User: The target is a UBC core domain-containing protein: MKNFFIYLVVLHLLGTFKLTLQFTEDYPNKPPTVRFVSRMFHPNIYADGSICLDILQNQWSPIYDVAAILTSIQSLLCDPNPNSPANSEAARMFSENKREYNRRVREIVEQSWTAD

The starting nanobody, numbered sequentially along its chain, is: EVQVVESGGGLVQPGGSLRLSCAASGFTSTFSINNIAWYRQAPGNQHERVAIISPNGYTFYPDSVKGRFTISRDNAKNTGYLQMNSLKSEDTAVYYCARKPLLVIRGEKSLYWGQGTQVTVSS

Predicted structure:
């Protein structure tokens, strides 16, 4: 039943979130700039949609491709990093008020569906 | 390329049941994370989402079908299902299955549809 607890708290998985990747001439030696266009609510995602994620910063490797980037972002959505708070309100709710956190996440999930 | 095929529609009397299926192919293994949604559209109306299920099984339904429709998925077969019970005449519509990736790069498709399957509820 471990899977039950993990899946119960990860409401972001219900969404469809748009993002942009901006590549430079230095790719793949440097990561692309990745930014959410969809409205997000998550401890490690800034209000402007930029992402506080180690593989997009100091842990980048030239062997990573777009699939690796997307997989890492999905993992971040499921497992916030307490060492990289980009949204202090979301980080506080995640640690102190999971019920309200999940309510706010559900709102942005439902907003993510309006583009269809 | 991604292909989505619906099946299981038909003619049924009020109070009856139908089970729709949604088979998909062409997703790469690295991008198999997708929501499955069912939409319906009756003549002269806009489409309405009647169910959505996440990759890990979390579901949402609008009040119009809650308690009567059940969405499920079999990830090993890459297939989704919509069990429709206690059908009413207002459920008559073409039903479409959609696959919605969790993460979508801007400018790429955010929705992959089938051709639809007709459900008619008539006495």

Model: All structures and binding effects here are model predictions, not experimental findings.

User: Is predicted binding enhanced by isoleucine in place of the binder's Ser54?

Model: No, greatly diminished. Ser54, in CDR2, rests against target Leu14. The variant has no reliable pose, but a bulkier, branched side chain may crowd this spot.

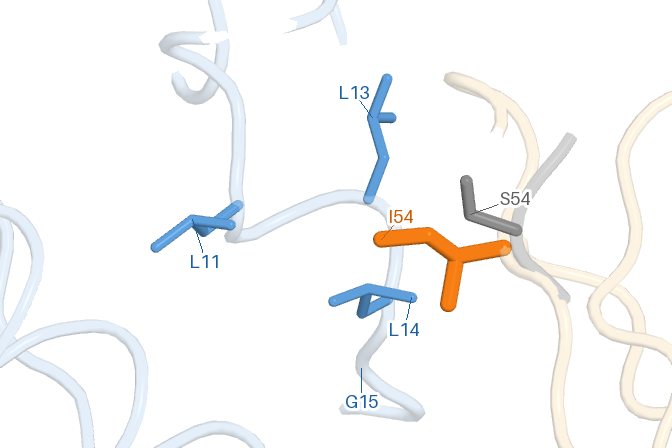
Isoleucine in place of Ser54, overlaid on the earlier pose near target Leu13 and Leu14, with the old side chain gray, the new one orange and target residues blue. The close-ups each come from a single predicted structure, whose polar contacts are dashed; only those that persist from model to model count as bonds in the text.

User: Do glycine in place of Asn35 and isoleucine in place of Leu102 make this a weaker binder?

Model: Yes, it is predicted to be weaker. Asn35 in CDR1 hydrogen-bonds to the backbone of target Leu14 and Gly15, while Leu102 in CDR3 meets target Leu13, Phe17 and Gln74. The new contacts are uncertain. Glycine cannot make side-chain bonds, and isoleucine branches differently, so either could be responsible.

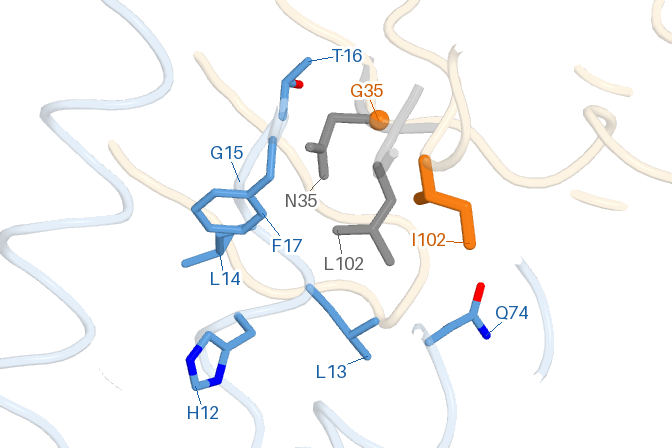
Glycine in place of Asn35 and isoleucine in place of Leu102, overlaid on the earlier pose near target Leu14, Gly15 and Phe17.

User: Should the binder with arginine in place of Tyr58 bind worse than the starting design?

Model: Yes, it is expected to bind far worse. Tyr58 in CDR2 lies against target Leu11 and Leu14. No dependable pose emerges, though a charged group probably suits those leucines poorly.

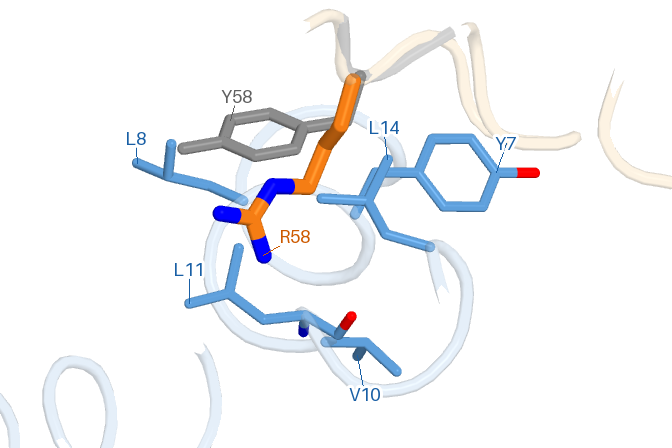
Arginine in place of Tyr58, overlaid on the earlier pose near target Leu11 and Leu14.

User: With leucine in place of Asn35 and isoleucine in place of Phe60, does the binder hold on any differently?

Model: Yes, its predicted hold weakens, and its placement is uncertain. Leucine cannot reproduce Asn35's hydrogen bonds to the target backbone, and CDR2 loses the ring that lies on target Trp113. The two effects cannot be separated.

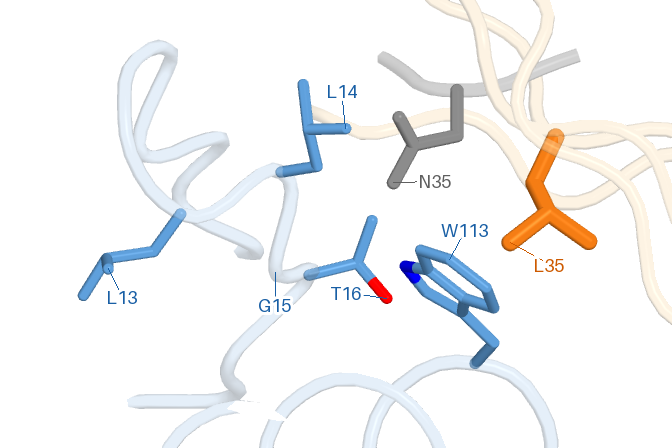
Leucine in place of Asn35, near target Leu14, Gly15 and Trp113.

User: Do threonine in place of the binder's Ile33 and lysine in place of its Asn56 make the association less stable?

Model: Yes, the modelled association is less stable. Ile33 in CDR1 touches target Gln74, and Asn56 in CDR2 contacts target Leu13 and hydrogen-bonds to the backbone of target Tyr7. Without a trustworthy pose, lost nonpolar surface and added charge are only possible causes.

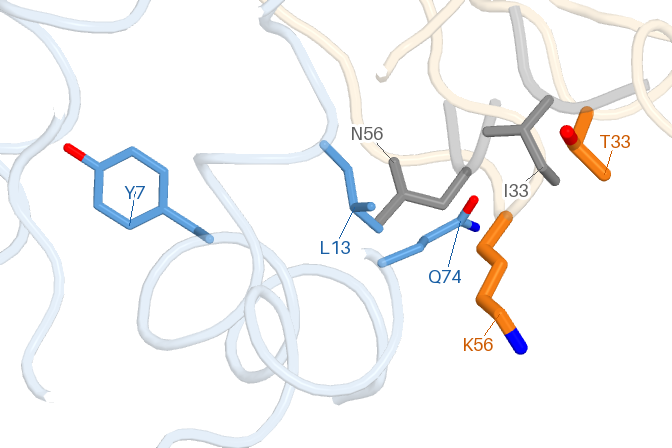
Threonine in place of Ile33 and lysine in place of Asn56, near target Tyr7, Leu13 and Gln74.

User: Does the binder with aspartate in place of Phe60 and phenylalanine in place of Leu111 show enhanced affinity?

Model: Yes, predicted affinity is enhanced, and both changes carry forward in the best design so far. Asp60 keeps the contact with target Trp113 and adds a salt bridge to target Arg106. In CDR3, Phe111 gives up leucine's contact with target Asp116. Binder Lys100 also loses its salt bridge to that aspartate, and binder Val104 its contact with target Lys18. The new charge pair may outweigh these losses, though neither change is isolated.

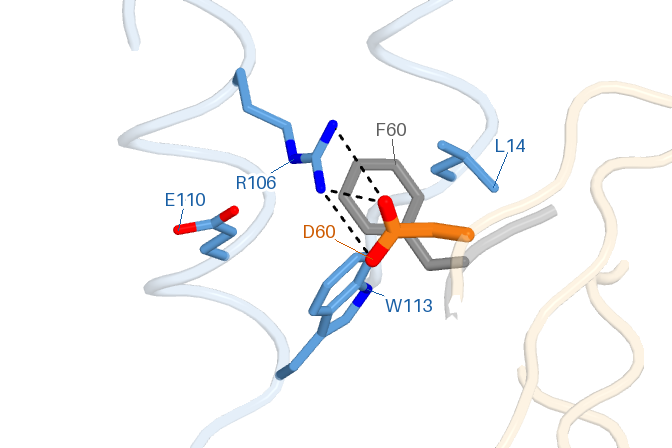
Aspartate in place of Phe60, near target Arg106 and Trp113.

User: Is binding enhanced by valine in place of the binder's Ser54 and phenylalanine in place of its Val104?

Model: No, predicted binding is greatly diminished. Ser54 sits against target Leu13 and Leu14, while Val104 in CDR3 pairs backbone to backbone with target Phe17 and Leu19. The variant cannot be placed confidently, but extra bulk could disturb either site.

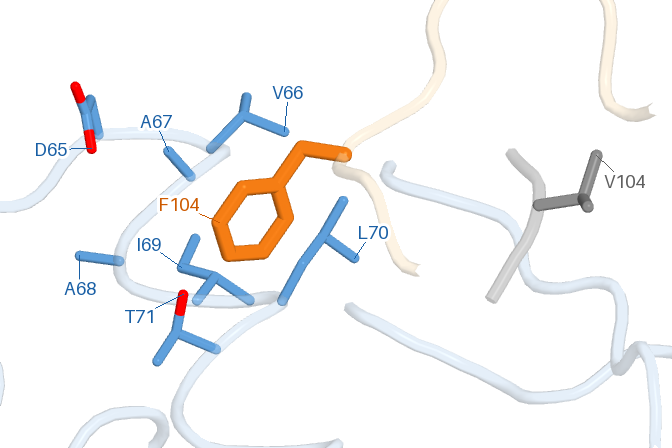
Phenylalanine in place of Val104, overlaid on the earlier pose, with target Val66, Ala67 and Leu70.

User: Do proline in place of Ile52 and histidine in place of Tyr58 weaken the binder?

Model: Yes, computed binding is far weaker, with no settled pose. Ile52 in CDR2 contacts target Leu14 and Trp113. Tyr58 here covers target Tyr7, Leu11 and Leu14 and hydrogen-bonds to target Arg106. Proline may distort the backbone, and histidine may be too polar for this patch.

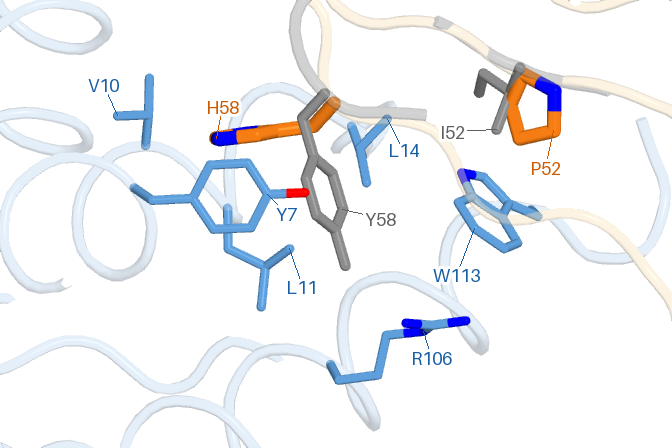
Proline in place of Ile52 and histidine in place of Tyr58, overlaid on the earlier pose near target Leu11, Leu14 and Trp113.

User: Should the binder with threonine in place of Asp60 bind worse than the best design so far?

Model: Yes, it is predicted to bind worse. Neutral threonine makes no lasting contact, losing both the salt bridge to target Arg106 and the packing against target Trp113. This single change supports a contribution from Asp60 itself.

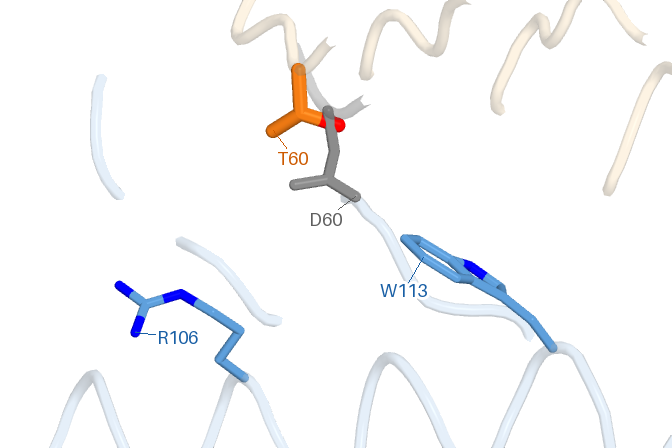
Threonine in place of Asp60, near target Arg106 and Trp113.

User: With methionine in place of Pro55 and asparagine in place of Pro101, does the binder hold on differently?

Model: Yes, its modelled hold is much weaker. Pro55 in CDR2 only grazes target Leu13, while the backbone of Pro101 in CDR3 hydrogen-bonds to target Thr16. The new arrangement is unclear, but removing prolines may loosen the loops.

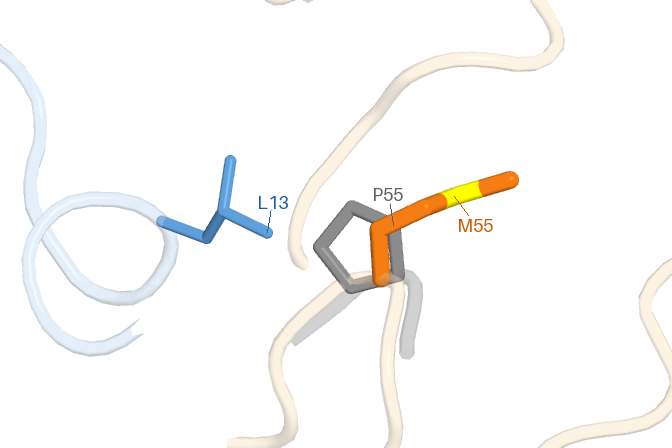
Methionine in place of Pro55, overlaid on the earlier pose near target Leu13.

User: Does asparagine in place of the binder's Ser110 make the association less stable?

Model: No, predicted stability is about the same, and serine stays. This CDR3 position brushes target Thr16 and Lys18 before the change, and Lys18 and Asp116 after it, suggesting a peripheral role. Binder Thr30 gains a contact with target Leu70 without evident benefit.

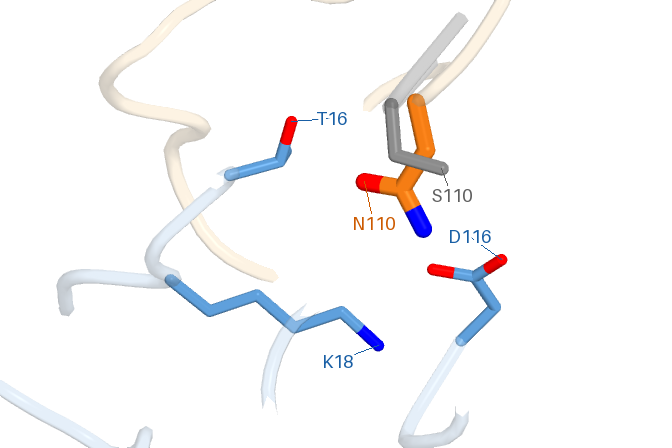
Asparagine in place of Ser110, near target Thr16, Lys18 and Asp116.

User: Does the binder with isoleucine in place of Tyr58 and leucine in place of Phe111 show enhanced affinity over the best design so far?

Model: Yes, computed affinity is enhanced, and both changes are kept. Ile58 gives up target Tyr7 and the hydrogen bond to target Arg106, but nestles against target Val10, Leu11 and Leu14, which plausibly suit an aliphatic side chain. Binder Thr30 also picks up target Val66. Neither residue at binder position 111 makes a steady contact, though restoring leucine could help indirectly.

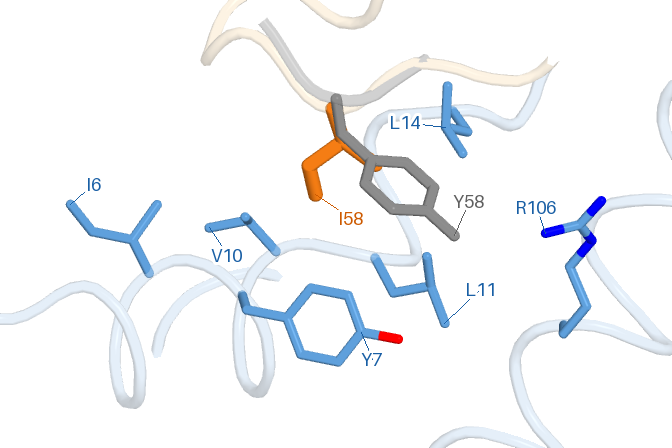
Isoleucine in place of Tyr58, near target Val10, Leu11 and Leu14.

User: Is binding enhanced by valine in place of the binder's Pro101?

Model: No, it is predicted to fall sharply, and no reliable pose remains. Valine could in principle keep the backbone hydrogen bond to target Thr16, so proline's ring probably matters by shaping CDR3.

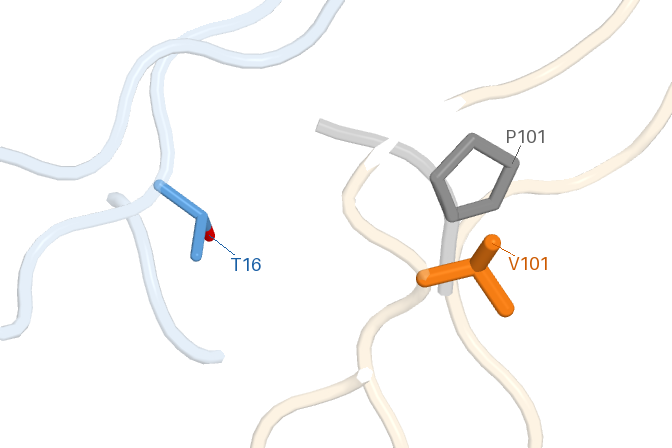
Valine in place of Pro101, near target Thr16.

User: Do leucine in place of Pro55 and serine in place of Asn56 make the binder weaker?

Model: Yes, weaker in the prediction. Both original CDR2 residues lean on target Leu13. Afterwards Leu55 has no steady contact, Ser56 only skims that leucine, and binder Thr30 loses target Val66. Poorer coverage of target Leu13 may explain the decline.

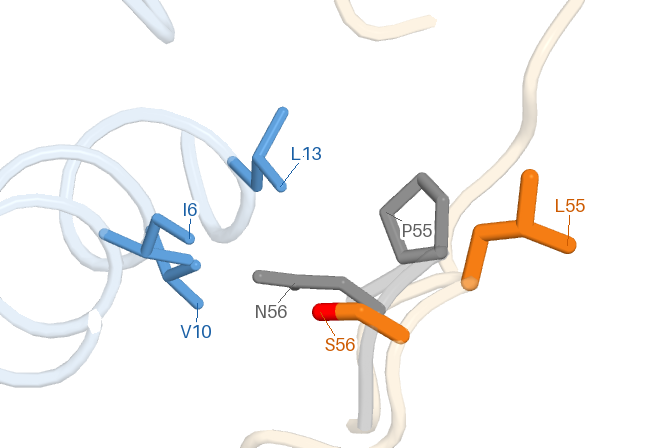
Leucine in place of Pro55 and serine in place of Asn56, near target Val10 and Leu13.

User: Should the binder with serine in place of Lys100 and tryptophan in place of Leu103 bind worse?

Model: Yes, it is expected to bind far worse. In CDR3, Lys100 hardly reaches target Thr16 and Trp113, whereas Leu103 sits among target Leu19, Phe36, Leu70 and Ile73. Tryptophan may overfill that hydrophobic pocket, but the pose is uncertain and losing lysine could also matter.

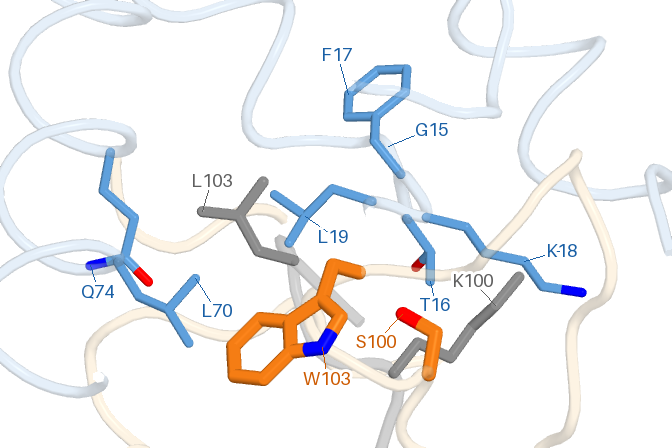
Serine in place of Lys100 and tryptophan in place of Leu103, overlaid on the earlier pose near target Thr16, Leu19 and Leu70.

User: With leucine in place of Ile53 and tyrosine in place of Leu102, does the binder's hold differ?

Model: Yes, its predicted hold is far weaker. Ile53 in CDR2 scarcely meets target Leu14, while Leu102 fits between target Leu13, Phe17 and Gln74. With no clear pose, an oversized tyrosine and a reshaped CDR2 both remain possible explanations.

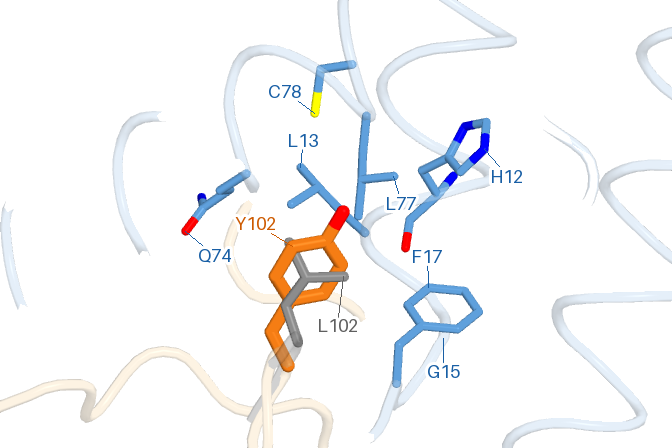
Tyrosine in place of Leu102, near target Leu13, Phe17 and Gln74.

User: Does tyrosine in place of the binder's Ile33 make the association less stable?

Model: No, the modelled association becomes more stable, making this the best design so far. Tyr33 keeps the contact with target Gln74 and also reaches target Leu13. Its larger ring appears to let CDR1 span two helical parts of the target.

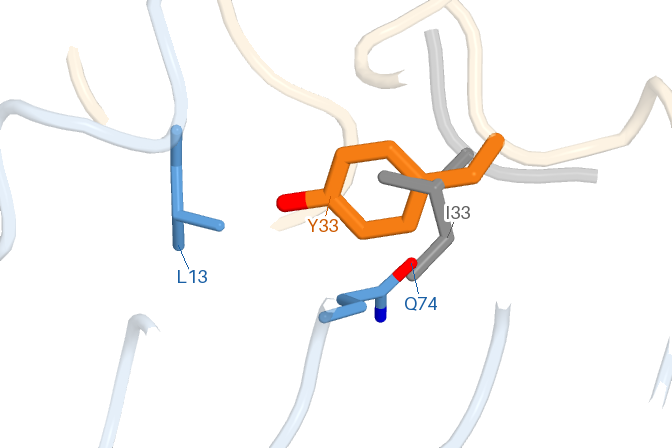
Tyrosine in place of Ile33, near target Leu13 and Gln74.

User: Does the variant with lysine in place of both the binder's Asp60 and its Arg106 show enhanced affinity?

Model: No, predicted affinity is greatly diminished. Lys60 touches target Leu14 but loses the salt bridge to the target's Arg106, which may now repel it. In CDR3, the binder's Lys106 keeps the backbone bond to target Leu19 and the contact with Thr20, but loses target Val37. Binder Ile52 and Ile58 lose target Leu14 and Leu13 respectively, while binder Asn56 gains the latter. Charge reversal is a plausible cause, though it is not isolated.

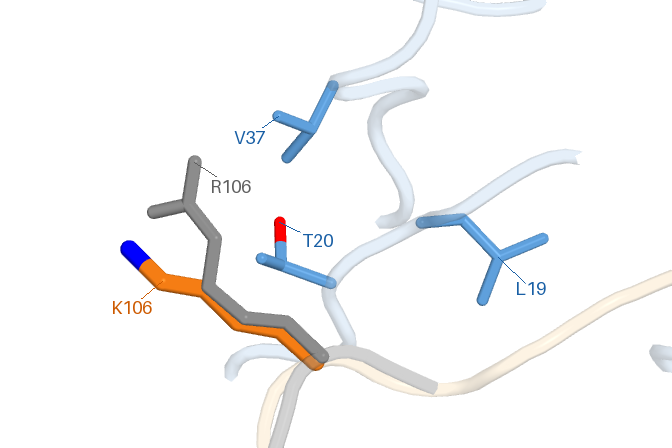
Lysine in place of the binder's Arg106, near target Leu19, Thr20 and Val37.

User: Is binding enhanced by histidine in place of the binder's Asn35 and valine in place of its Ile105?

Model: No, computed binding is greatly diminished. His35 touches target Gly15 but lacks asparagine's hydrogen bonds to the backbone of target Leu13, Leu14 and Gly15. Val105 in CDR3 keeps target Leu21 and adds Leu19 and Leu70. Binder Ser54, Asn56 and Leu103 also gain contacts, while binder Val104 loses target Lys18. The added packing may not repay the lost hydrogen bonds, although either change could contribute.

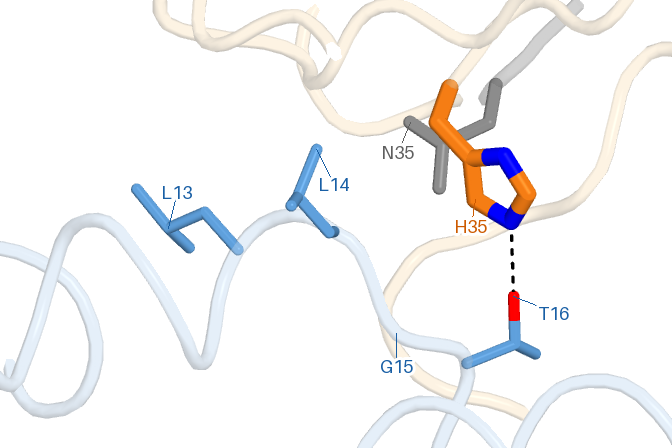
Histidine in place of Asn35, near target Leu13, Leu14 and Gly15.

User: Which design is best overall?

Model: The one with tyrosine in place of Ile33, isoleucine in place of Tyr58 and aspartate in place of Phe60, which is predicted to bind far better than the start: EVQVVESGGGLVQPGGSLRLSCAASGFTSTFSYNNIAWYRQAPGNQHERVAIISPNGITDYPDSVKGRFTISRDNAKNTGYLQMNSLKSEDTAVYYCARKPLLVIRGEKSLYWGQGTQVTVSS

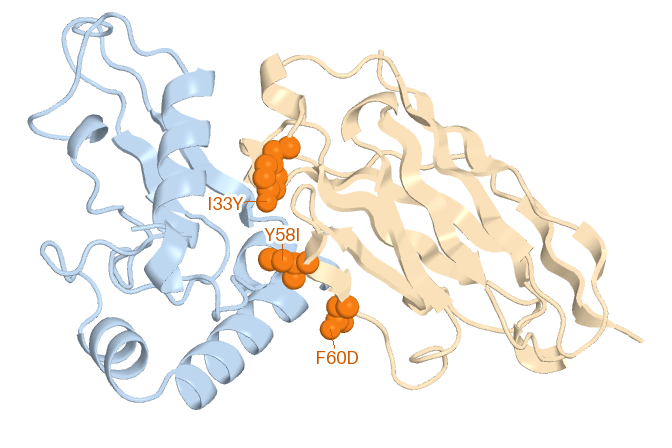
The final complex, with the target pale blue, the binder pale orange and the side chains that differ from the start as orange spheres.

User: What does this target want from a binder?

Model: The predictions favor a CDR3 whose backbone pairs with the target strand at Phe17 and Leu19, with proline at binder position 101 and leucines at 102 and 103 filling largely hydrophobic sites. Around target Leu13 and Leu14, they favor a binder with tyrosine at 33, a hydrogen-bonding asparagine at 35, a small serine at 54 and aliphatic side chains at 52 and 58. An aspartate at binder position 60 complements the target's Arg106, while binder position 110 accepts either serine or asparagine.

Single changes argue against a bulky, branched residue at binder position 54, arginine at 58, and losing Asp60 or Pro101. Less directly, paired changes argue against replacing the binder's Asn35 or putting large aromatic rings at its positions 102 to 104.